The surface this binder covers is the exposed edge of a β-sheet and the helix beside it, on a YbgC/FadM family acyl-CoA thioesterase from Paracoccaceae. Every structure and outcome described here is a model's prediction, and none comes from an experiment.

Target sequence: MTHECRFRVYYEDTDMAGVMYYANHLKFMERGRSEAVAAAGIDQATLLAGQGLAFVVRRVEIDYHSPARFGEELRVLTRMLRIGGASIEMAQELRVRDRLVASARVTVACMTASGGIGRLSAEIRQALAGLGAGSA

Starting binder: MRREKRFTRKVLARLDNGYLVVGNVYVVPSDDDTIKSVRIDFPGAVRSSEAWEALNFALREFFRRR

The predicted pose of the binder on its target:
Amino acid sequence: MTHECRFRVYYEDTDMAGVMYYANHLKFMERGRSEAVAAAGIDQATLLAGQGLAFVVRRVEIDYHSPARFGEELRVLTRMLRIGGASIEMAQELRVRDRLVASARVTVACMTASGGIGRLSAEIRQALAGLGAGSA
Amino acid sequence: MRREKRFTRKVLARLDNGYLVVGNVYVVPSDDDTIKSVRIDFPGAVRSSEAWEALNFALREFFRRR
Repeated sequence: MTHECRFRVYYEDTDMAGVMYYANHLKFMERGRSEAVAAAGIDQATLLAGQGLAFVVRRVEIDYHSPARFGEELRVLTRMLRIGGASIEMAQELRVRDRLVASARVTVACMTASGGIGRLSAEIRQALAGLGAGSA
Repeated sequence: MRREKRFTRKVLARLDNGYLVVGNVYVVPSDDDTIKSVRIDFPGAVRSSEAWEALNFALREFFRRR
């Protein structure tokens, strides 16, 4: 199932010509992942404060298909590909209307406050597995 | 593409606990020197902001050499 959220491209996201700079695609994708996780019922602030766990990035693969420009509305689409014991693989797309701007695969890991590998509880894995079953 | 099909840069990210993580950014340009694809690998994993900074750093080097 695919989660969607939307953001507007402002000049602060673009170069002088109004074209969104390549690193900013990752910023919008991160916001999309955060929203998808929240939609699954996972409160990241509570995970950090209560368990000392945070989600971190291990790998990003991104293909750039077309530019995004000032004033356009970005649709950020996120779906789970694999949910492991310590890592999650997600597929993400950025679209303007139906035009594909970028596609990506992102591997996220769980890390403790001390910098070690954290593990996803069964409860968290179940919540993530339910993502998109009844959500937008 | 004249000579290089890919551009690779080793990058460093500083974690909140002070540890440094070494990673790689791989950039594949298109024929017109825009960016076709990127891969960012951090074996030690990093925050999204460190991945953004690593990409920005690698791309500044890529475009400077062009």

At the start, the binder's third strand and the following loop form backbone hydrogen bonds along the target's V57 to Y64. The binder's helix lies against the target's Y22, A23, L26, K27, E30 and R33. Each trial alters the reference, meaning the best design so far, and is compared with it. Substitutions are always in the binder.

Trial 1 makes L55F in the helix, and predicted binding is reduced. Leucine rests against the target's A23 and L26, while phenylalanine also reaches Y22, I62 and Y64. The extra contact brings no benefit, perhaps because the ring fits awkwardly here. The starting design remains the reference.

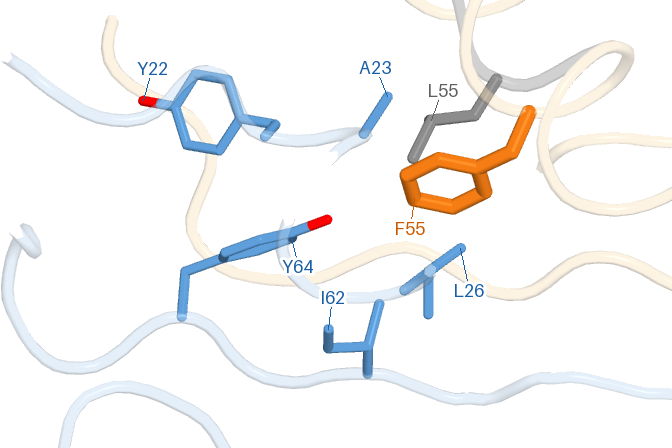
L55F near the target's Y22, A23, L26, I62 and Y64, with the old side chain gray, the new one orange and target residues blue. Each close-up shows one of several predicted models, with close polar atoms joined by dashes; the text goes by what most predictions agree on, which may be fewer bonds.

Trial 2, L59Y, is expected to reduce affinity sharply. This helix leucine leans on the target's Y22, but with tyrosine the complex cannot be modelled reliably. A longer, rigid side chain with a polar tip may be hard to accommodate there.

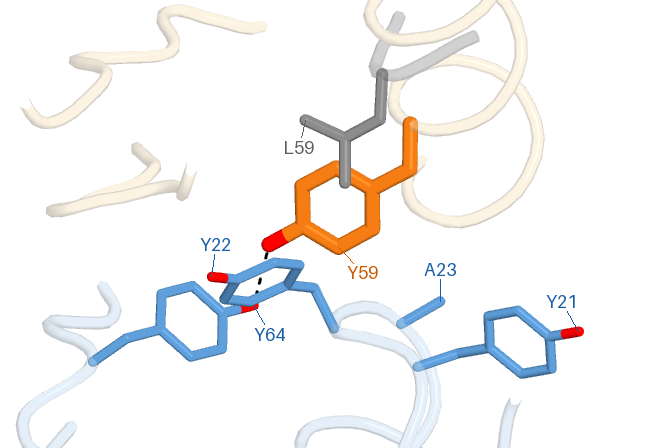
L59Y with the target's Y21, Y22, A23 and Y64.

Trial 3 introduces F42S in the third strand and comes out behind in the prediction. Serine keeps the backbone hydrogen bond with the target's R58, while the binder's A45 shifts from R58 toward target M111. The lost ring may have supported the end of the strand and its loop.

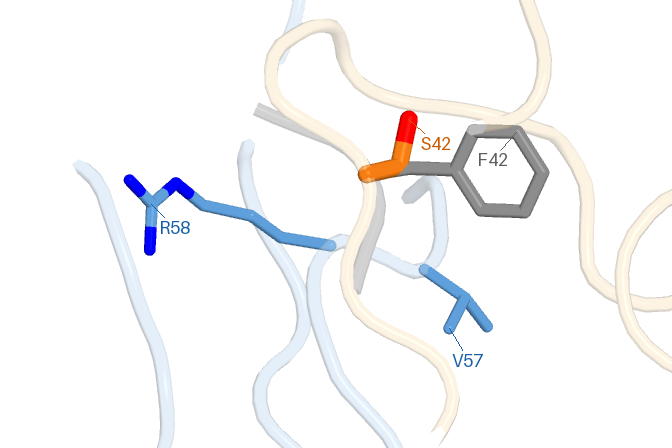
F42S beside the target's V57 and R58.

Trial 4 combines V46F in the loop with R60F in the helix, and predicted binding drops. Position 46 still pairs with the backbone of target V57, and position 60 has no lasting target contact either way. However, the binder's A45 leaves target V56 and R58, and its S48 loses a hydrogen bond to target R33. Either substitution could be responsible.

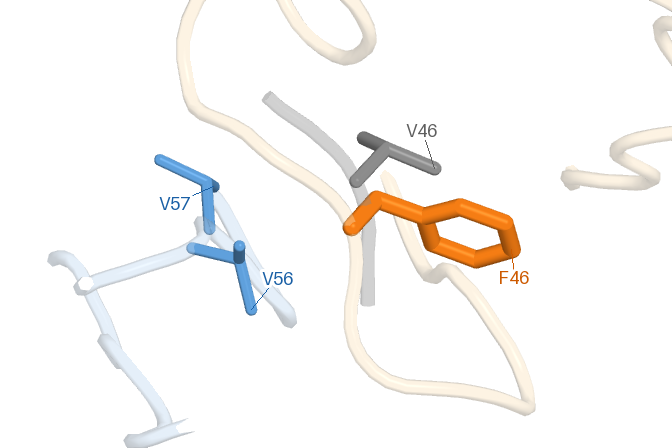
V46F next to the target's V56 and V57.

In trial 5, Y19R on the second strand is expected to enhance affinity. Neither side chain makes consistent contact with the target, though the binder's W52 gains a hydrogen bond to target N24. Any effect is probably indirect, and the contacts do not reveal how it arises. Y19R enters the reference.

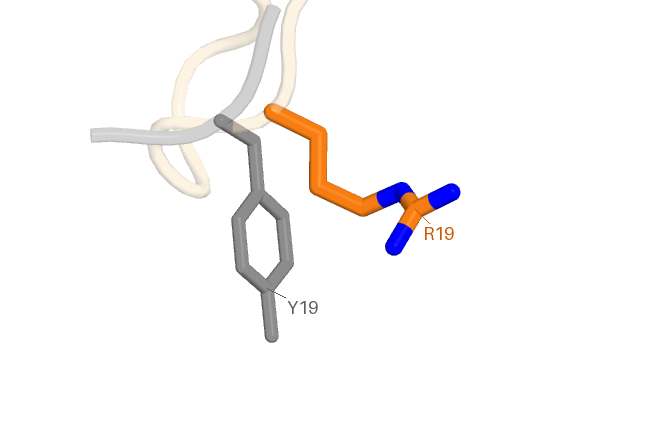
Y19R, with no target residue near enough to draw.

With I40W in trial 6, predicted binding falls steeply. Isoleucine, in the third strand, meets the target's V60 through both backbone hydrogen bonding and side-chain packing. Tryptophan yields no trustworthy bound arrangement, suggesting that its double ring is too large for the space.

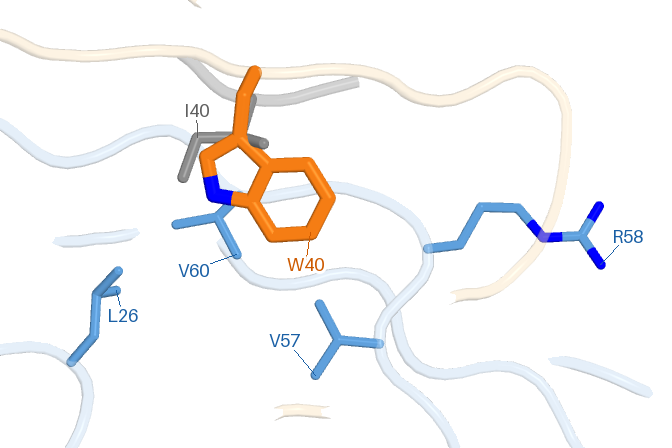
I40W among the target's L26, V57, R58 and V60.

Trial 7 tests N56S in the helix, leaving predicted binding essentially unchanged. Asparagine lies against the target's A23, which the shorter serine only grazes. That contact seems to contribute little, and the reference keeps asparagine.

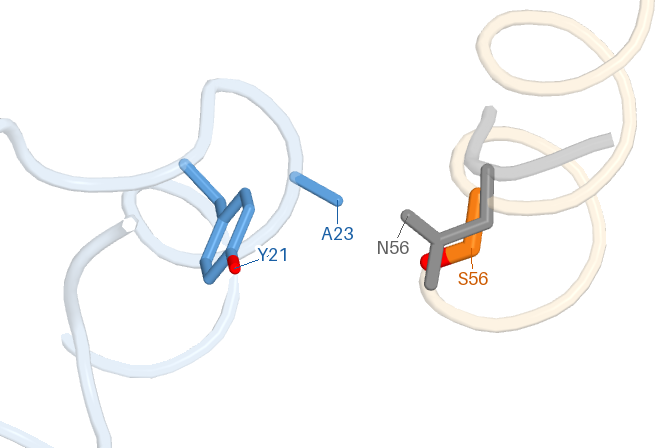
N56S near the target's Y21 and A23.

Trial 8 makes I40L, and predicted binding is improved. Leucine preserves both the backbone hydrogen bonding and the packing with target V60, so the contacts alone do not explain the gain. It has the same volume as isoleucine but branches farther from the backbone, which may fit the space better. I40L is carried forward.

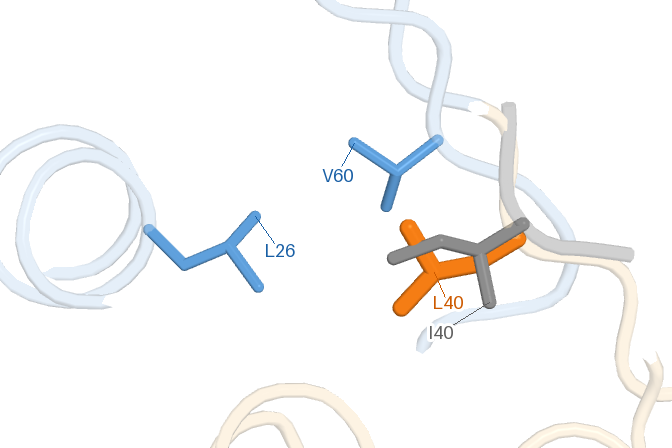
I40L with the target's L26 and V60.

Trial 9 pairs L40F with D41I and comes out far behind in the prediction. Phenylalanine keeps target V60 and reaches L26, but the binder's V38 loses its packing with target I62, and its L55 with target A23. Next along the strand, isoleucine replaces aspartate's salt bridge to target R59 with simple side-chain contact. Crowding and the lost charge pair are both plausible causes, and this trial cannot separate them.

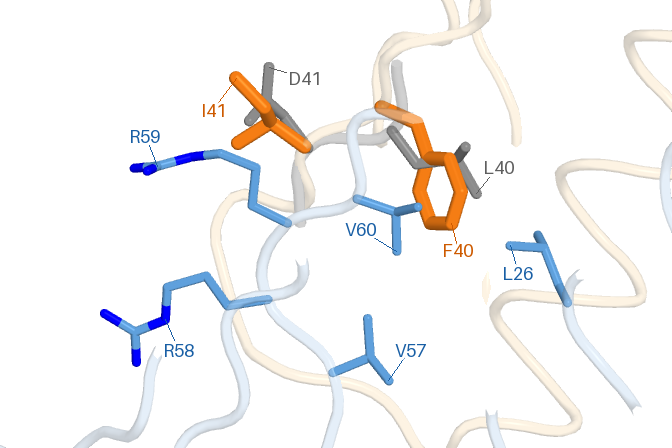
L40F and D41I facing the target's L26 and V57 to V60.

In trial 10, the loop substitutions G44V and A45G together come out ahead in the prediction. Position 44 goes from brushing the target's I117 to brushing V56, R58 and M111. Position 45 gives up alanine's firmer contact with target V56 and R58, and only skims that patch. Moving the flexible glycine along by one residue may let the loop turn more comfortably, though neither substitution is tested alone. Both join the reference.

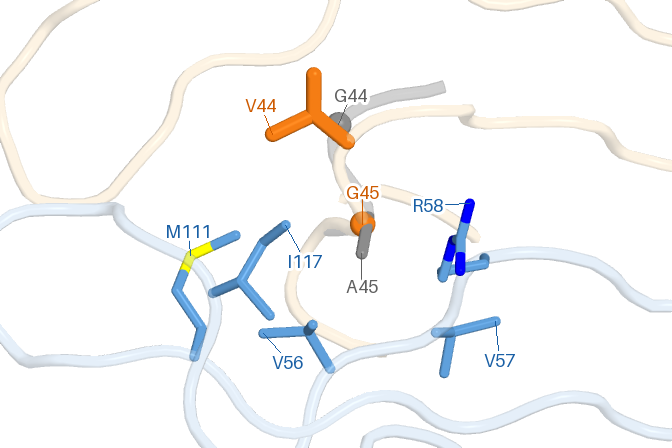
G44V and A45G near the target's V56, V57, R58, M111 and I117.

Trial 11, T34I, makes no clear difference to predicted binding. Threonine and isoleucine both make only glancing contact with the target's Y22, so this loop position probably buries too little surface to reward extra hydrophobicity. The reference stays as it is.

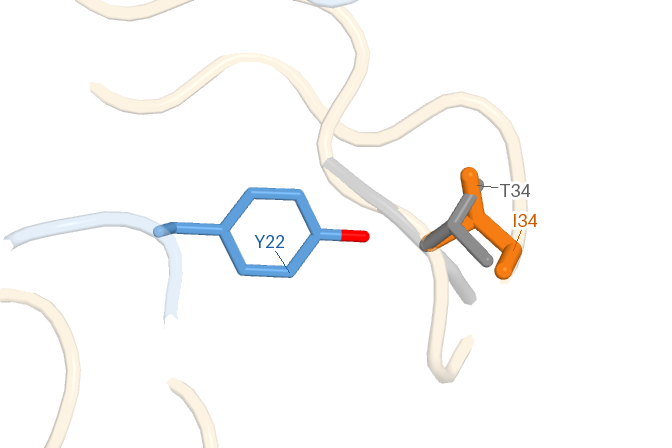
T34I beside the target's Y22.

K36Q, in trial 12, comes out about level in the prediction. The strand keeps its backbone hydrogen bond with target Y64, although the binder's L59 slips away from target Y21. Position 36 appears to contribute through its backbone, with little need for the charge. Lysine is retained.

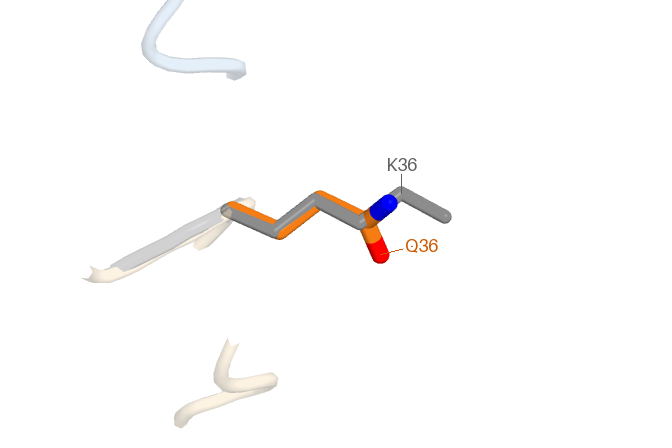
K36Q, with no target residue close enough to show.

Trial 13 applies L40A and V46I, which are expected to reduce affinity greatly. Both positions hold their backbone hydrogen bonds, with target V60 and V57 respectively. Alanine no longer makes side-chain contact with V60, however, and the binder's V38 loses its packing with target I62. A cavity at position 40 is a likely cause, but V46I may contribute.

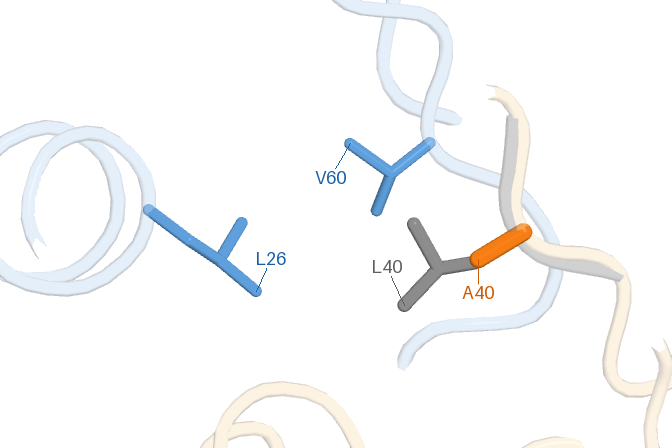
L40A with the target's L26 and V60.

For W52Y with N56S in trial 14, predicted binding is about the same. Tyrosine, like tryptophan, lies against the target's A23 and K27 and hydrogen-bonds to N24, though the bond to the A23 backbone disappears. Serine again just brushes target A23. Another aromatic side chain with a polar group seems able to fill this helix position, but the pair is not adopted.

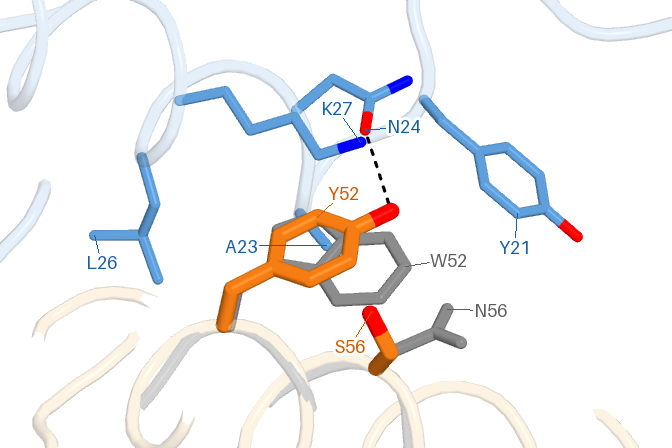
W52Y and N56S near the target's Y21, A23, N24, L26 and K27.

Trial 15 puts P43L in the loop, and predicted binding is strongly reduced. Proline's backbone accepts a hydrogen bond from target R58, whereas leucine hardly meets that residue. Farther away, the binder's W52 loses its hydrogen bonds to target A23 and N24. Proline's ring restricts the backbone, so it may set a loop shape that positions both strand and helix.

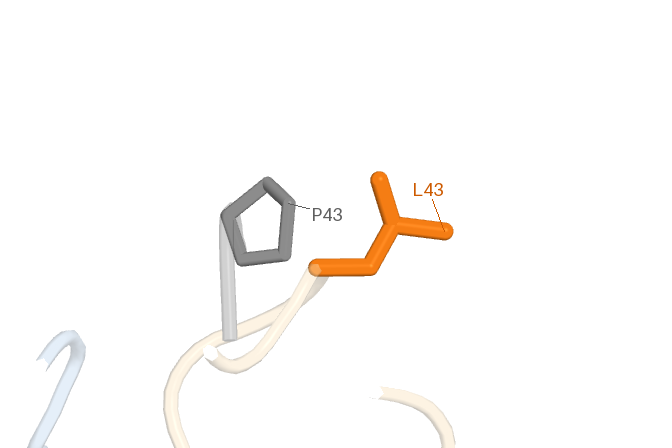
P43L, with no target residue within drawing range.

Trial 16 brings R39K in the strand and V44L in the loop, and the design falls behind in the prediction. Lysine lies against target E61 as arginine does, while leucine keeps only the light touch on target M111. The binder's D41 loses its salt bridge to target R59, and its W52 loses the hydrogen bonds to target A23 and N24. Conservative substitutions can apparently disturb distant contacts, though which one does so here is unresolved.

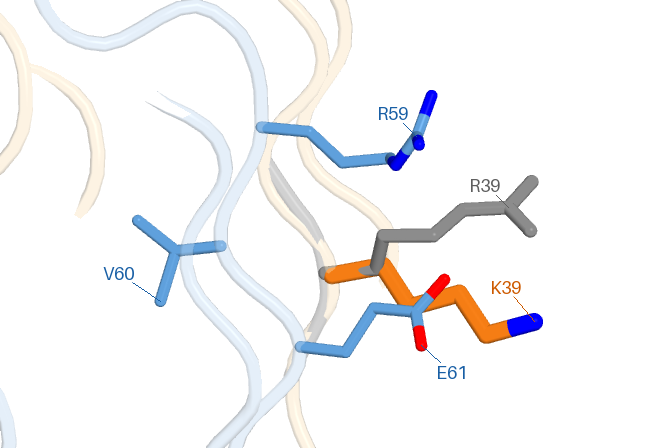
R39K opposite the target's R59, V60 and E61.

Trial 17 makes L55F on the current reference, and predicted binding is roughly unchanged. The ring keeps target A23 and L26 and adds I62. Meanwhile the binder's V38 and L40 lose their packing with target I62 and V60, and its S48 loses the hydrogen bond to target R33. Gains and losses may cancel. The contrast with trial 1 suggests that the ring's cost depends on the rest of the binder, and leucine stays.

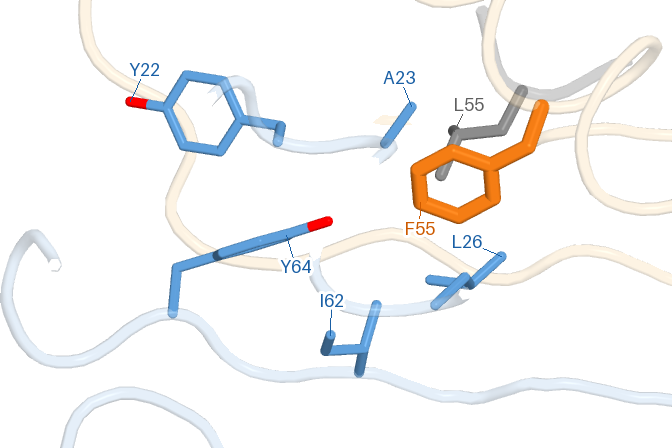
L55F among the target's Y22, A23, L26, I62 and Y64.

The best design overall carries Y19R, I40L, G44V and A45G. It comes out far ahead of the start in the prediction, with a confidently modelled interface.

Final binder: MRREKRFTRKVLARLDNGRLVVGNVYVVPSDDDTIKSVRLDFPVGVRSSEAWEALNFALREFFRRR

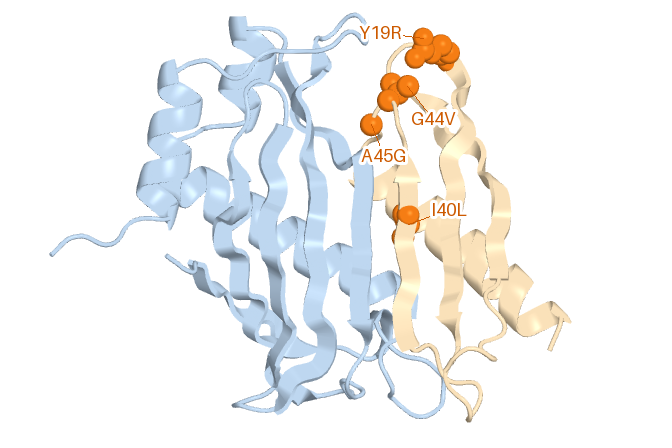
The final complex, with the target pale blue, the binder pale orange and side chains that differ from the start as orange spheres.

The predictions favor a binder that extends the target's sheet, with binder positions 36, 38, 40, 42 and 46 pairing with the backbone of target Y64, I62, V60, R58 and V57. Position 40 does best with a medium aliphatic side chain, leucine ahead of isoleucine. Tryptophan there fares badly, as do phenylalanine and alanine in double substitutions. Phenylalanine is preferred to serine at 42, and D41 offers a charge partner for target R59, though its value is never isolated. In the loop, the favored arrangement is proline at 43 followed by valine and glycine.

Against the target's helix, the modelled interface uses the binder's S48 for a hydrogen bond to target R33, and an aromatic residue with a polar group at 52 for target A23, N24 and K27. Binder I35, L55, L59 and F63 cover the largely hydrophobic patch around target Y22, A23 and L26. Leucine suffices at 55, and tyrosine is best avoided at 59. Binder positions 34, 36 and 56 tolerate the substitutions tried, and arginine is favored over tyrosine at 19, away from the interface. Overall, the predictions favor snug side chains and an undisturbed loop over added bulk.